The target is an OmpR/PhoB-type domain-containing protein from Actinomycetota.

Target sequence: MIVGEHKKMSSTTSGLSPQEHAVYSVLETHKGRVVSRYNLVREAQLTELSDRRCDALISAIRGHLGSDRIVTVRRRGWMLTD

Starting antibody Fv, numbered sequentially along each chain: VH: EVQLVQSGPELKKPGASVKVSCKASGYTFTEYLLNWVRQAPGQGLEWMGWIIVILGEPTYADDFKGRFVFSLDTSVSTAYLQISSLKAEDTAVYYCERGMRFDNWGQGTLVTVSS VL: DIQVTQSPSSLSASVGDRVTITCITSTDVSNHLNWYQQKPGKVPKLLISGATTLQPGVPSRFSGSGSGTDFTLTISSLQPEDVATYYCLQNRNRKLTFGQGTKVEIK

Predicted complex (target, then binder):
Amino acid sequence: MIVGEHKKMSSTTSGLSPQEHAVYSVLETHKGRVVSRYNLVREAQLTELSDRRCDALISAIRGHLGSDRIVTVRRRGWMLTD
Amino acid sequence: EVQLVQSGPELKKPGASVKVSCKASGYTFTEYLLNWVRQAPGQGLEWMGWIIVILGEPTYADDFKGRFVFSLDTSVSTAYLQISSLKAEDTAVYYCERGMRFDNWGQGTLVTVSS
Amino acid sequence: DIQVTQSPSSLSASVGDRVTITCITSTDVSNHLNWYQQKPGKVPKLLISGATTLQPGVPSRFSGSGSGTDFTLTISSLQPEDVATYYCLQNRNRKLTFGQGTKVEIK
């Protein structure tokens, strides 16, 4: 059972879609740690999402946040650093 | 059990160099970025910067651009902090820490710089 | 750069007292603020993550509240083992920033 933190959407994340926000929230929870594609979609509760769709969500988040906030780690996943 | 084990204390003269090591175990070393934090005697904690281990890519806080160099040897799961041209004001405990939660700290390395 | 102002810098209280420590950030950090306890000669220990989430093994007398720019760590009934220096850390954006610390002592 996960007893979660209460999270509020910040001004940085305003304008993200619900799925984009869900993915961002997982990355934010694991800031500074590589999150695999598999774990990302599981924790975001988007397990029926295709790999292509997951990549599109990451790309959209990256476009919203600006470059350099999400590090792509080839064949491993993604890391939010800032 | 996650562990970050740092090298022992150092006594140095001004102008010398020091290299502090931080050996990681209990997790996949390349999975997290790794921070360095300074605490001068009787002072608070100062974030010095981090290194993104999988990429070997350091980022330094503004006050630590120059004489401070972060490096890695991933074959032995070890991070290094090198401080060159040591000054008395570099006297501090230096901590390594993984990730951005700051929930797994090395034990600290005291570097004393004394003329 | 995000500035973090922690207050008070020190305090002295009796066993059983309610203790309140505050951190104010110069910009909105949402819930990206953690609290740490550091005893003399020891490494810092995470108490509260995400402003309000109590870490496993941390006594329930510790609590965190706030969001945005104003954050509070509360010790509901101070115990002798709580003598330490407490730090907040903002870990939202750009440069990570610790508060300057609050030294807590028993009268």
């Amino acid at each position: 059972m996960i007893v979660g933190e209460h999270k509020k959407m910040s001004s940085t994340t305003s304008g993200l879609s619900p799925q984009e926000h869900a993915v961002y929230s997982v990355l934010e929870t694991h800031k500074g740690r590589v999150v695999s594609r598999y774990n990302l979609v599981r924790e975001a509760q988007l397990t029926e999402l295709s790999d292509r769709r997951c990549d599109a969500l990451i790309s959209a988040i990256r476009g919203h946040l600006g470059s350099d906030r999400i590090v792509t780690v080839r064949r491993r996943g993604w890391m939010l650093t800032d | 059990e996650v562990q970050l084990v740092q090298s022992g204390p150092e006594l140095k003269k001004p102008g010398a160099s020091v290299k502090v090591s931080c050996k990681a175990s209990g997790y996949t070393f390349t999975e997290y970025l790794l921070n360095w934090v300074r605490q001068a005697p009787g002072q608070g904690l100062e974030w010095m910067g981090w290194i993104i281990v999988i990429l070997g890519e350091p980022t330094y806080a503004d006050d630590f651009k120059g004489r401070f160099v972060f490096s890695l040897d991933t074959s032995v799961s070890t991070a290094y902090l090198q401080i060159s041209s040591l000054k008395a004001e570099d006297t501090a405990v230096y901590y390594c820490e993984r990730g951005m939660r700051f929930d797994n700290w090395g034990q600290g390395t005291l570097v004393t710089v004394s003329s | 750069d995000i500035q973090v102002t922690q207050s008070p810098s020190s305090l002295s209280a009796s066993v059983g007292d309610r203790v309140t420590i505050t951190c104010i950030t110069s910009t909105d950090v949402s819930n990206h603020l953690n609290w740490y306890q550091q005893k003399p000669g020891k490494v810092p220990k995470l108490l509260i993550s995400g402003a309000t989430t109590l870490q496993p093994g941390v006594p329930s007398r510790f609590s965190g509240s706030g969001s945005g720019t104003d954050f509070t760590l509360t010790i509901s009934s101070l115990q002798p083992e709580d003598v330490a220096t407490y730090y907040c850390l903002q870990n939202r954006n750009r440069k990570l920033t610790f508060g300057q610390g609050t030294k807590v002592e028993i009268k």

Every structure and binding outcome here is a computed estimate, with nothing measured.

Q: VL N31 has no stable target contact, and VL N93 only grazes target K31 and D82. Is VL N31K+N93S predicted to improve on the starting design?

A: No, it is roughly equal, so the starting design remains the incumbent, the best so far. The lysine finds no partner and the serine stays marginal, which probably explains the tie.

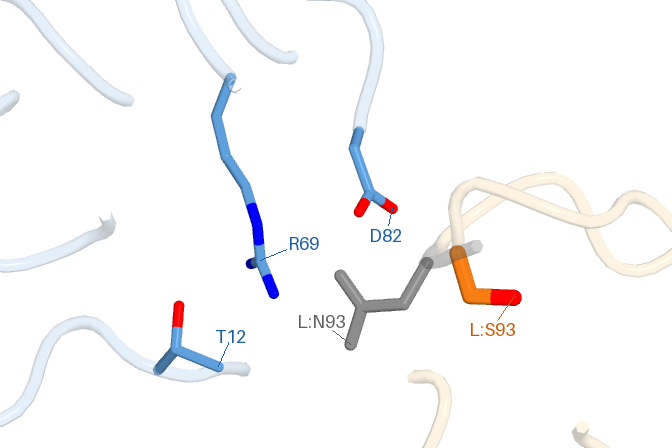
VL N93S near target T12, R69 and D82, with the old side chain gray, the new one orange and target residues blue. These views use one predicted model apiece and draw its polar contacts as dashes; the text follows the consensus of the predictions, so the two can differ.

Q: VH E31 packs against target R33, forms a salt bridge with it, and hydrogen-bonds backbone to backbone with target V34. Would VH E31L be a stronger or weaker candidate?

A: Weaker, the prediction suggests, and it is dropped. The variant cannot be placed confidently on the target. Leucine cannot pair with arginine's charge, so losing the salt bridge is the likely cost.

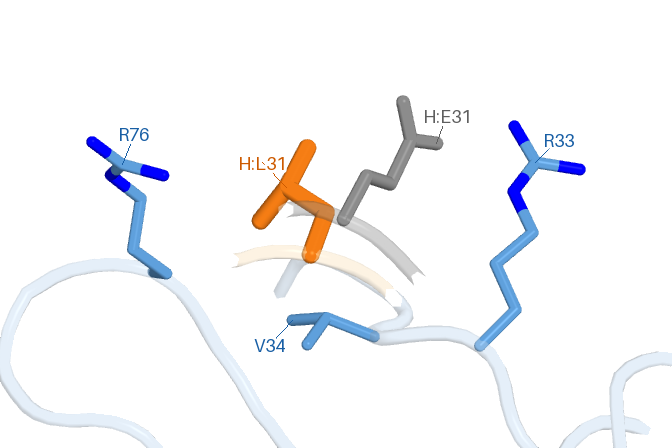
VH E31L with target R33, V34 and R76.

Q: VH T30 brushes target V34 and R76, while VH M100 packs against target K31, G32 and T81. Does VH T30S+M100W do anything to predicted binding?

A: Yes, it weakens it, and no reliable pose emerges. A rigid indole may not fit where flexible methionine does, though the serine could also contribute.

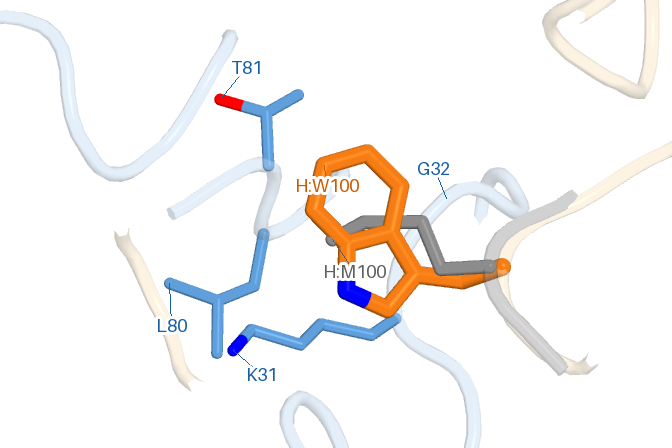
VH M100W, overlaid on the earlier pose, with target K31, G32, L80 and T81.

Q: VH I52 lies just within reach of target V71 and T81. Is VH I52L predicted to beat the incumbent?

A: No, it is a step backward, with an uncertain binding pose. The sparse contacts do not explain this; isoleucine's branching near the backbone may help shape CDR-H2.

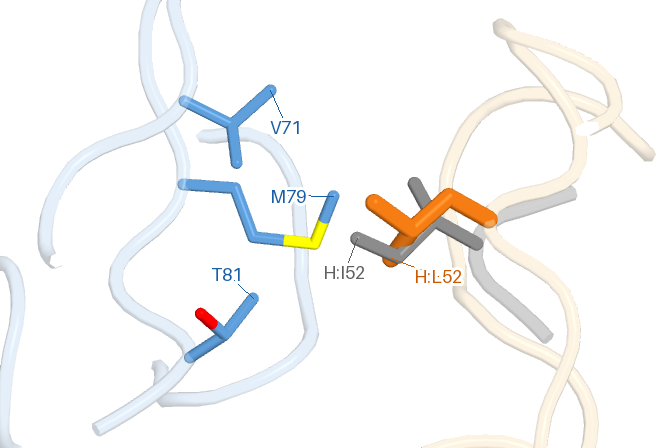
VH I52L with target V71, M79 and T81.

Q: VH R101, in CDR-H3, makes no lasting target contact. Would VH R101K be expected to bind more strongly or more weakly?

A: Neither; it seems equivalent, and the arginine stays. Lysine keeps the charge and also finds no steady partner, so the interface probably changes little.

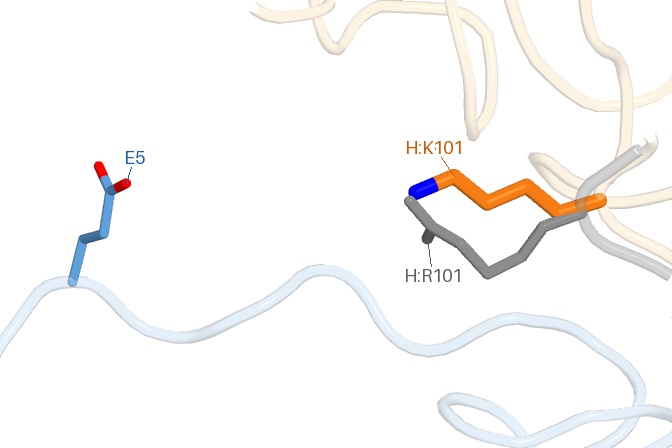
VH R101K with target E5.

Q: VH T30 only skims target V34 and R76. VL R94 hydrogen-bonds through its backbone to target D82, but sits near the like-charged target R69. Does VH T30W + VL R94S change predicted binding?

A: Yes, it strengthens it, and this variant becomes the incumbent. VH W30 packs against target V34 and R76, while VL S94 keeps the backbone bond without the charge. VL N93 now rests on target D82, although VL R92 comes near target R69. Better packing and removing one repulsion are both plausible causes, and this pair cannot separate them.

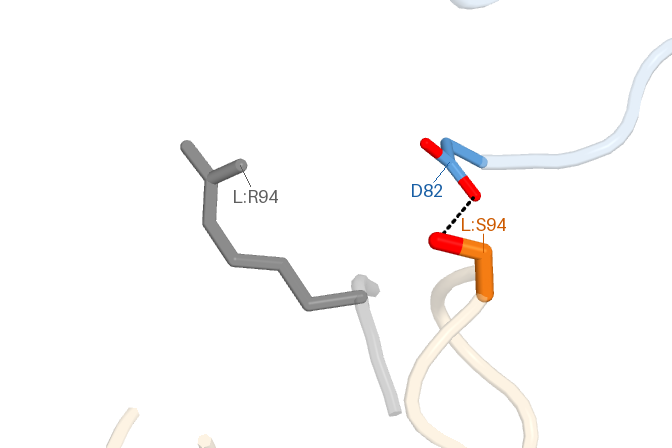
VL R94S with target D82, the old binder overlaid on the new pose.

Q: VH E31 pairs with target R33, and VH I54 packs against target V73. Is VH E31T+I54L predicted to be an improvement?

A: No, it is a large step backward, and the model cannot settle on a pose. As with E31L, the salt bridge is forfeited, a likely cause, but I54L may add to the loss.

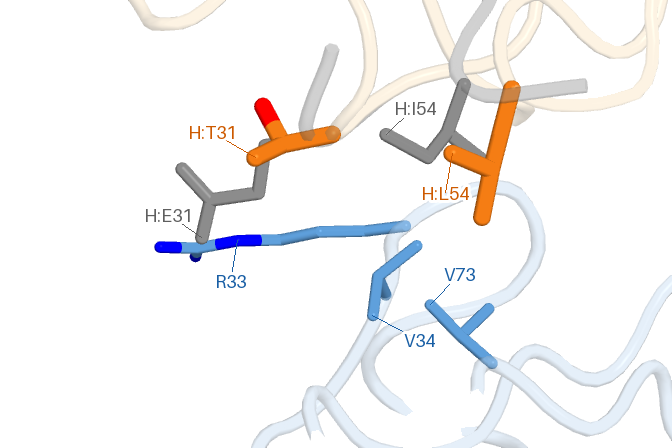
VH E31T+I54L with target R33, V34 and V73.

Q: VL H32 packs against target E28 and hydrogen-bonds to it. Would VL H32K be a stronger or weaker candidate?

A: Neither; it is predicted to be equivalent, and the histidine stays. Lysine keeps the packing and forms a salt bridge with target E28. The cost of desolvating and ordering a flexible, charged side chain may offset that attraction.

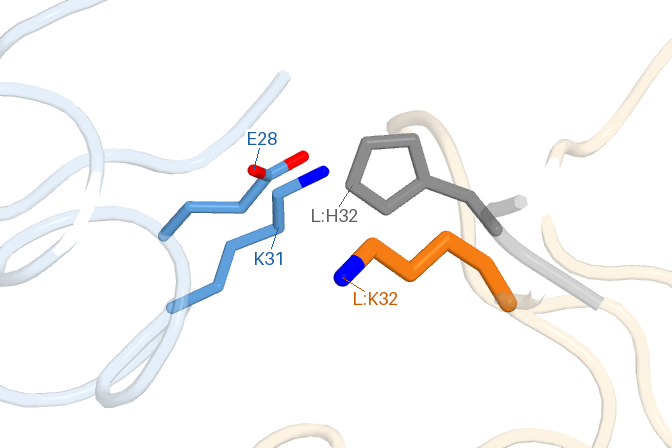
VL H32K with target E28 and K31.

Q: VH W30 lies against target V34 and R76, and VL D28 grazes target S11. Does VH W30R + VL D28N affect modelled binding?

A: Yes, it weakens it greatly, leaving no trustworthy pose. Arginine replaces an aromatic surface with positive charge beside target R76, which is probably unfavorable. The effect of removing the VL charge is not isolated.

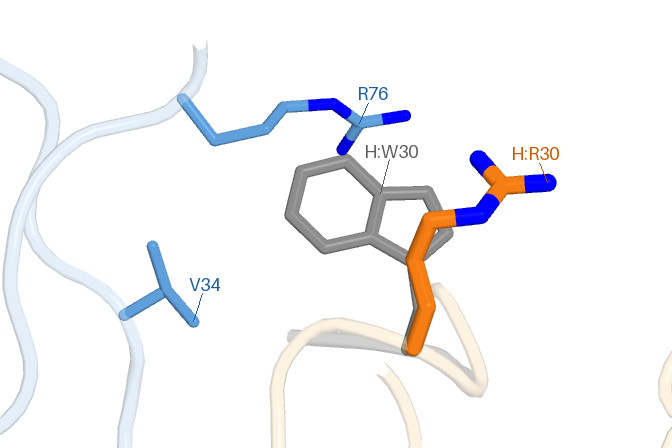
VH W30R with target V34 and R76.

Q: VH Y32 both packs against target R33 and hydrogen-bonds to it. Is VH Y32W predicted to improve on the incumbent?

A: No, it is roughly equal and is not kept. Tryptophan still packs there, but the hydrogen bond goes, as does VH E31's packing on the same arginine. The larger ring may compensate.

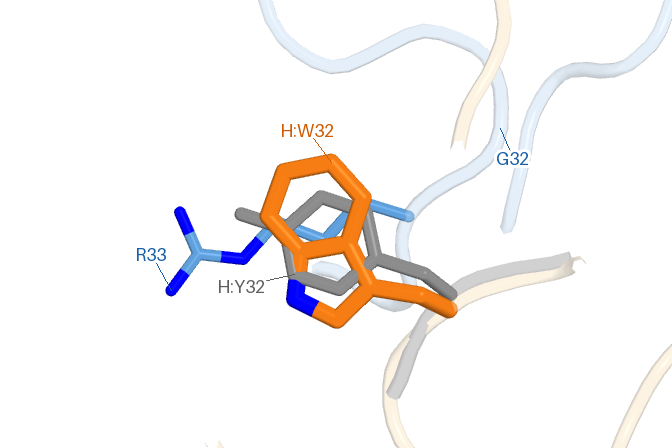
VH Y32W with target G32 and R33.

Q: VH L33 packs against target G32, and their backbones share a hydrogen bond. The backbone of VL S94 bonds to target D82. Would VH L33F + VL S94Q be a stronger or weaker candidate?

A: Much weaker, by the prediction, with no dependable placement. Both side chains grow where the backbone approaches the target closely, so crowding at either site is possible.

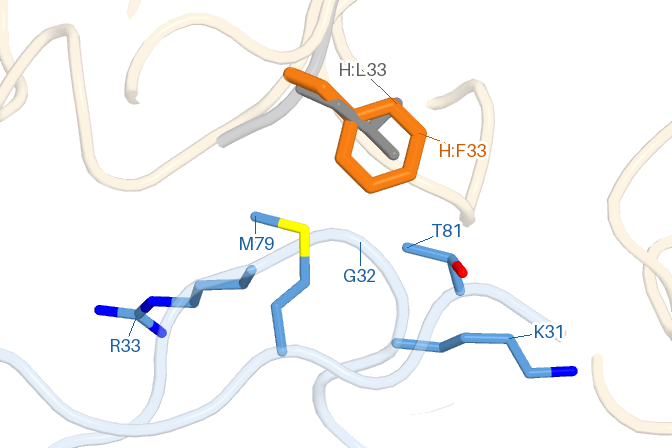
VH L33F, overlaid on the earlier pose, with target K31, G32, R33, M79 and T81.

Q: VH I54 rests on target V73, while VL S30 has no consistent target contact. Does VH I54W + VL S30D do anything to predicted binding?

A: Yes, it strengthens it, and both substitutions enter the incumbent. VH W54 spans target V73 and R76 and hydrogen-bonds to the backbone of target R74. VL D30 hydrogen-bonds to target S10, and VH I52 gains packing on target V71. The indole's broad face and NH donor seem well suited here, but either substitution could carry the gain.

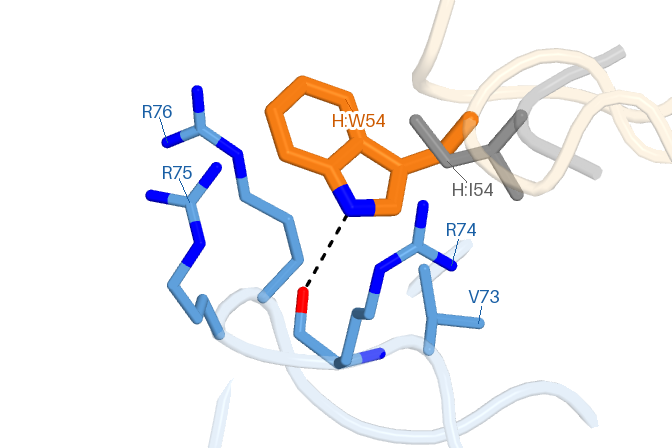
VH I54W with target V73, R74, R75 and R76.

Q: VH W54 covers target V73 and R76 and bonds to the target R74 backbone. Is VH W54Y predicted to be an improvement?

A: No, it is a step backward. Tyrosine keeps all those contacts, yet VH I52 loses its packing on target V71 and M79. Tryptophan's shape may therefore help seat the neighboring part of CDR-H2.

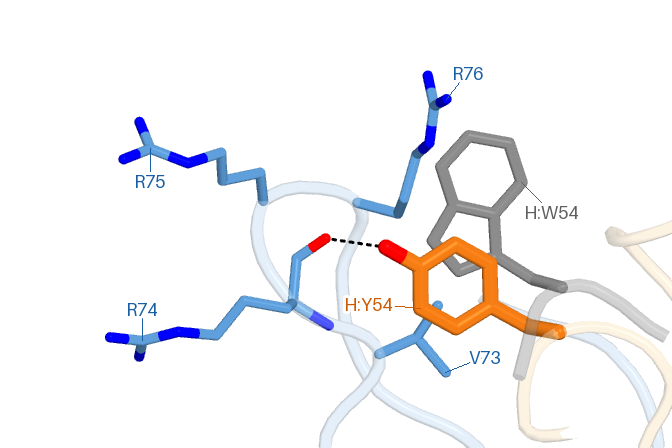
VH W54Y with target V73, R74, R75 and R76.

Q: VH L33 bonds to the target G32 backbone and packs against target G32 and M79. VH W50 packs against target T81. Would VH L33T+W50Y be a stronger or weaker candidate?

A: Far weaker, the model suggests. Both positions keep their contacts and VL S94 gains packing on target D82, but VH M100 loses target T81. That hardly explains so large a drop; two smaller, more polar side chains may fill the interface less well.

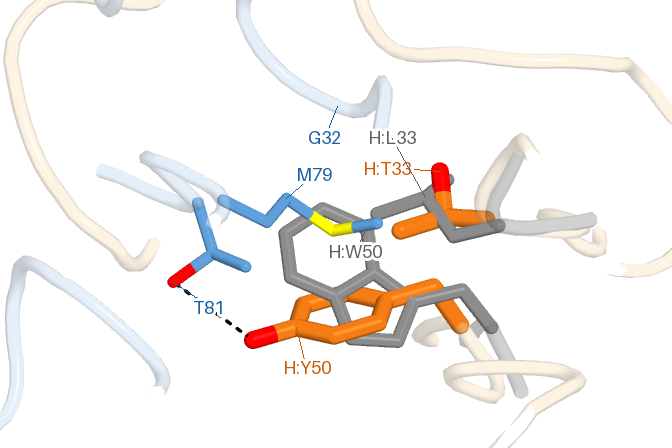
VH L33T+W50Y with target G32, M79 and T81.

Q: VH L33 sits against target G32 and M79. VL R92 hydrogen-bonds to target T12 and, through its backbone, to target K31. Does VH L33K + VL R92D alter predicted binding?

A: Yes, it weakens it sharply, and the pose becomes uncertain. Lysine would put a charge in a nonpolar contact, while aspartate reverses a charge and shortens the side chain. Either could be responsible.

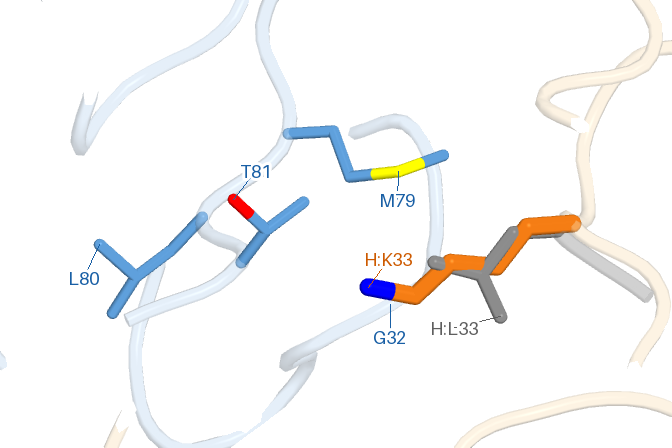
VH L33K, overlaid on the earlier pose, with target G32, M79, L80 and T81.

Q: VH G99 makes glancing contact with target G32, and VL N93 packs against target D82. Is VH G99E + VL N93D predicted to beat the incumbent?

A: No, it falls far behind, without a confident placement. Glutamate may not fit in glycine's space, and aspartate may repel target D82; neither is tested alone.

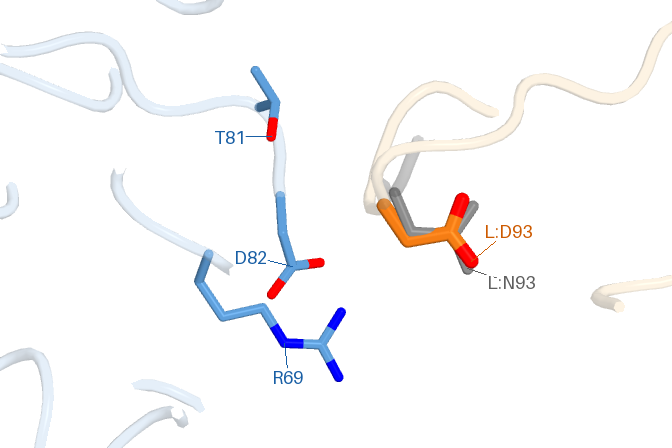
VL N93D, overlaid on the earlier pose, with target R69, T81 and D82.

Q: VL N91 hydrogen-bonds through its backbone to target K31. Would VL N91Q be a stronger or weaker candidate?

A: Stronger, the prediction suggests, and it becomes the incumbent. Glutamine itself only grazes target K31, T81 and D82, but its neighbors shift. VL D30 gains hydrogen bonds to target T12, VL H32 leaves target E28 for the backbone of target D82, and VL R92 loses its backbone bond to target K31. The benefit probably comes indirectly, from reseating the VL loops.

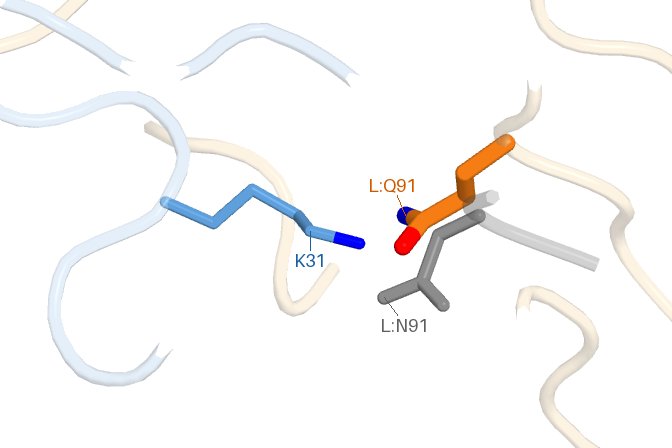
VL N91Q with target K31.

The best design overall carries VH T30W+I54W and VL S30D+N91Q+R94S. It is predicted to bind far better than the starting design, with a confidently modelled interface.

Final sequence: VH: EVQLVQSGPELKKPGASVKVSCKASGYTFWEYLLNWVRQAPGQGLEWMGWIIVWLGEPTYADDFKGRFVFSLDTSVSTAYLQISSLKAEDTAVYYCERGMRFDNWGQGTLVTVSS VL: DIQVTQSPSSLSASVGDRVTITCITSTDVDNHLNWYQQKPGKVPKLLISGATTLQPGVPSRFSGSGSGTDFTLTISSLQPEDVATYYCLQQRNSKLTFGQGTKVEIK

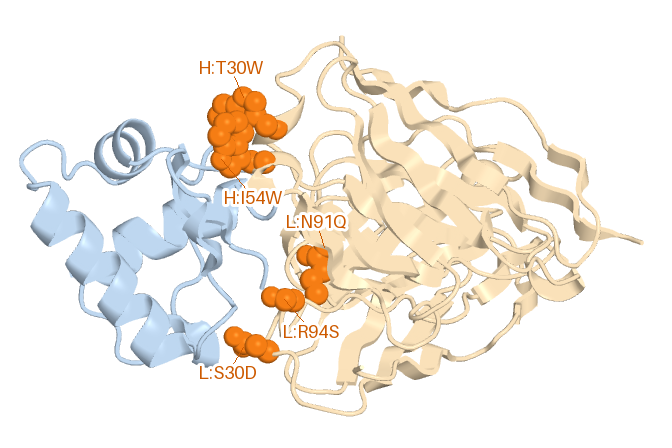
The final complex, with the target pale blue, the binder pale orange and side chains that differ from the start as orange spheres.

The predictions favor a VH that grips target G32, R33 and V34 through backbone bonds, an acidic E31 and an aromatic residue at 32, where tyrosine and tryptophan do about equally well. They also favor broad nonpolar coverage: VH W30 on target V34 and R76, VH W54 on target V73 and R76, and VH I52 on target V71 and M79. VH L33, W50 and M100 complete the packing around target G32, M79 and T81.

On VL, the favored contacts are mostly polar. VL D30 bonds to target S10, S11 and T12, while VL H32, R92 and N93 gather around target D82, with R92 forming a salt bridge. The small VL S94 bonds to target D68 and T81, and VL Q91 appears to help position these loops.

The predictions argue against removing the charge at VH E31, or making even the conservative substitutions VH I52L and W54Y. Paired substitutions give more tentative warnings: avoid positive charge at VH 30 or VL 94, negative charge at VL 92 or 93, extra bulk at VH 99 or 100, and replacing the leucine at VH 33.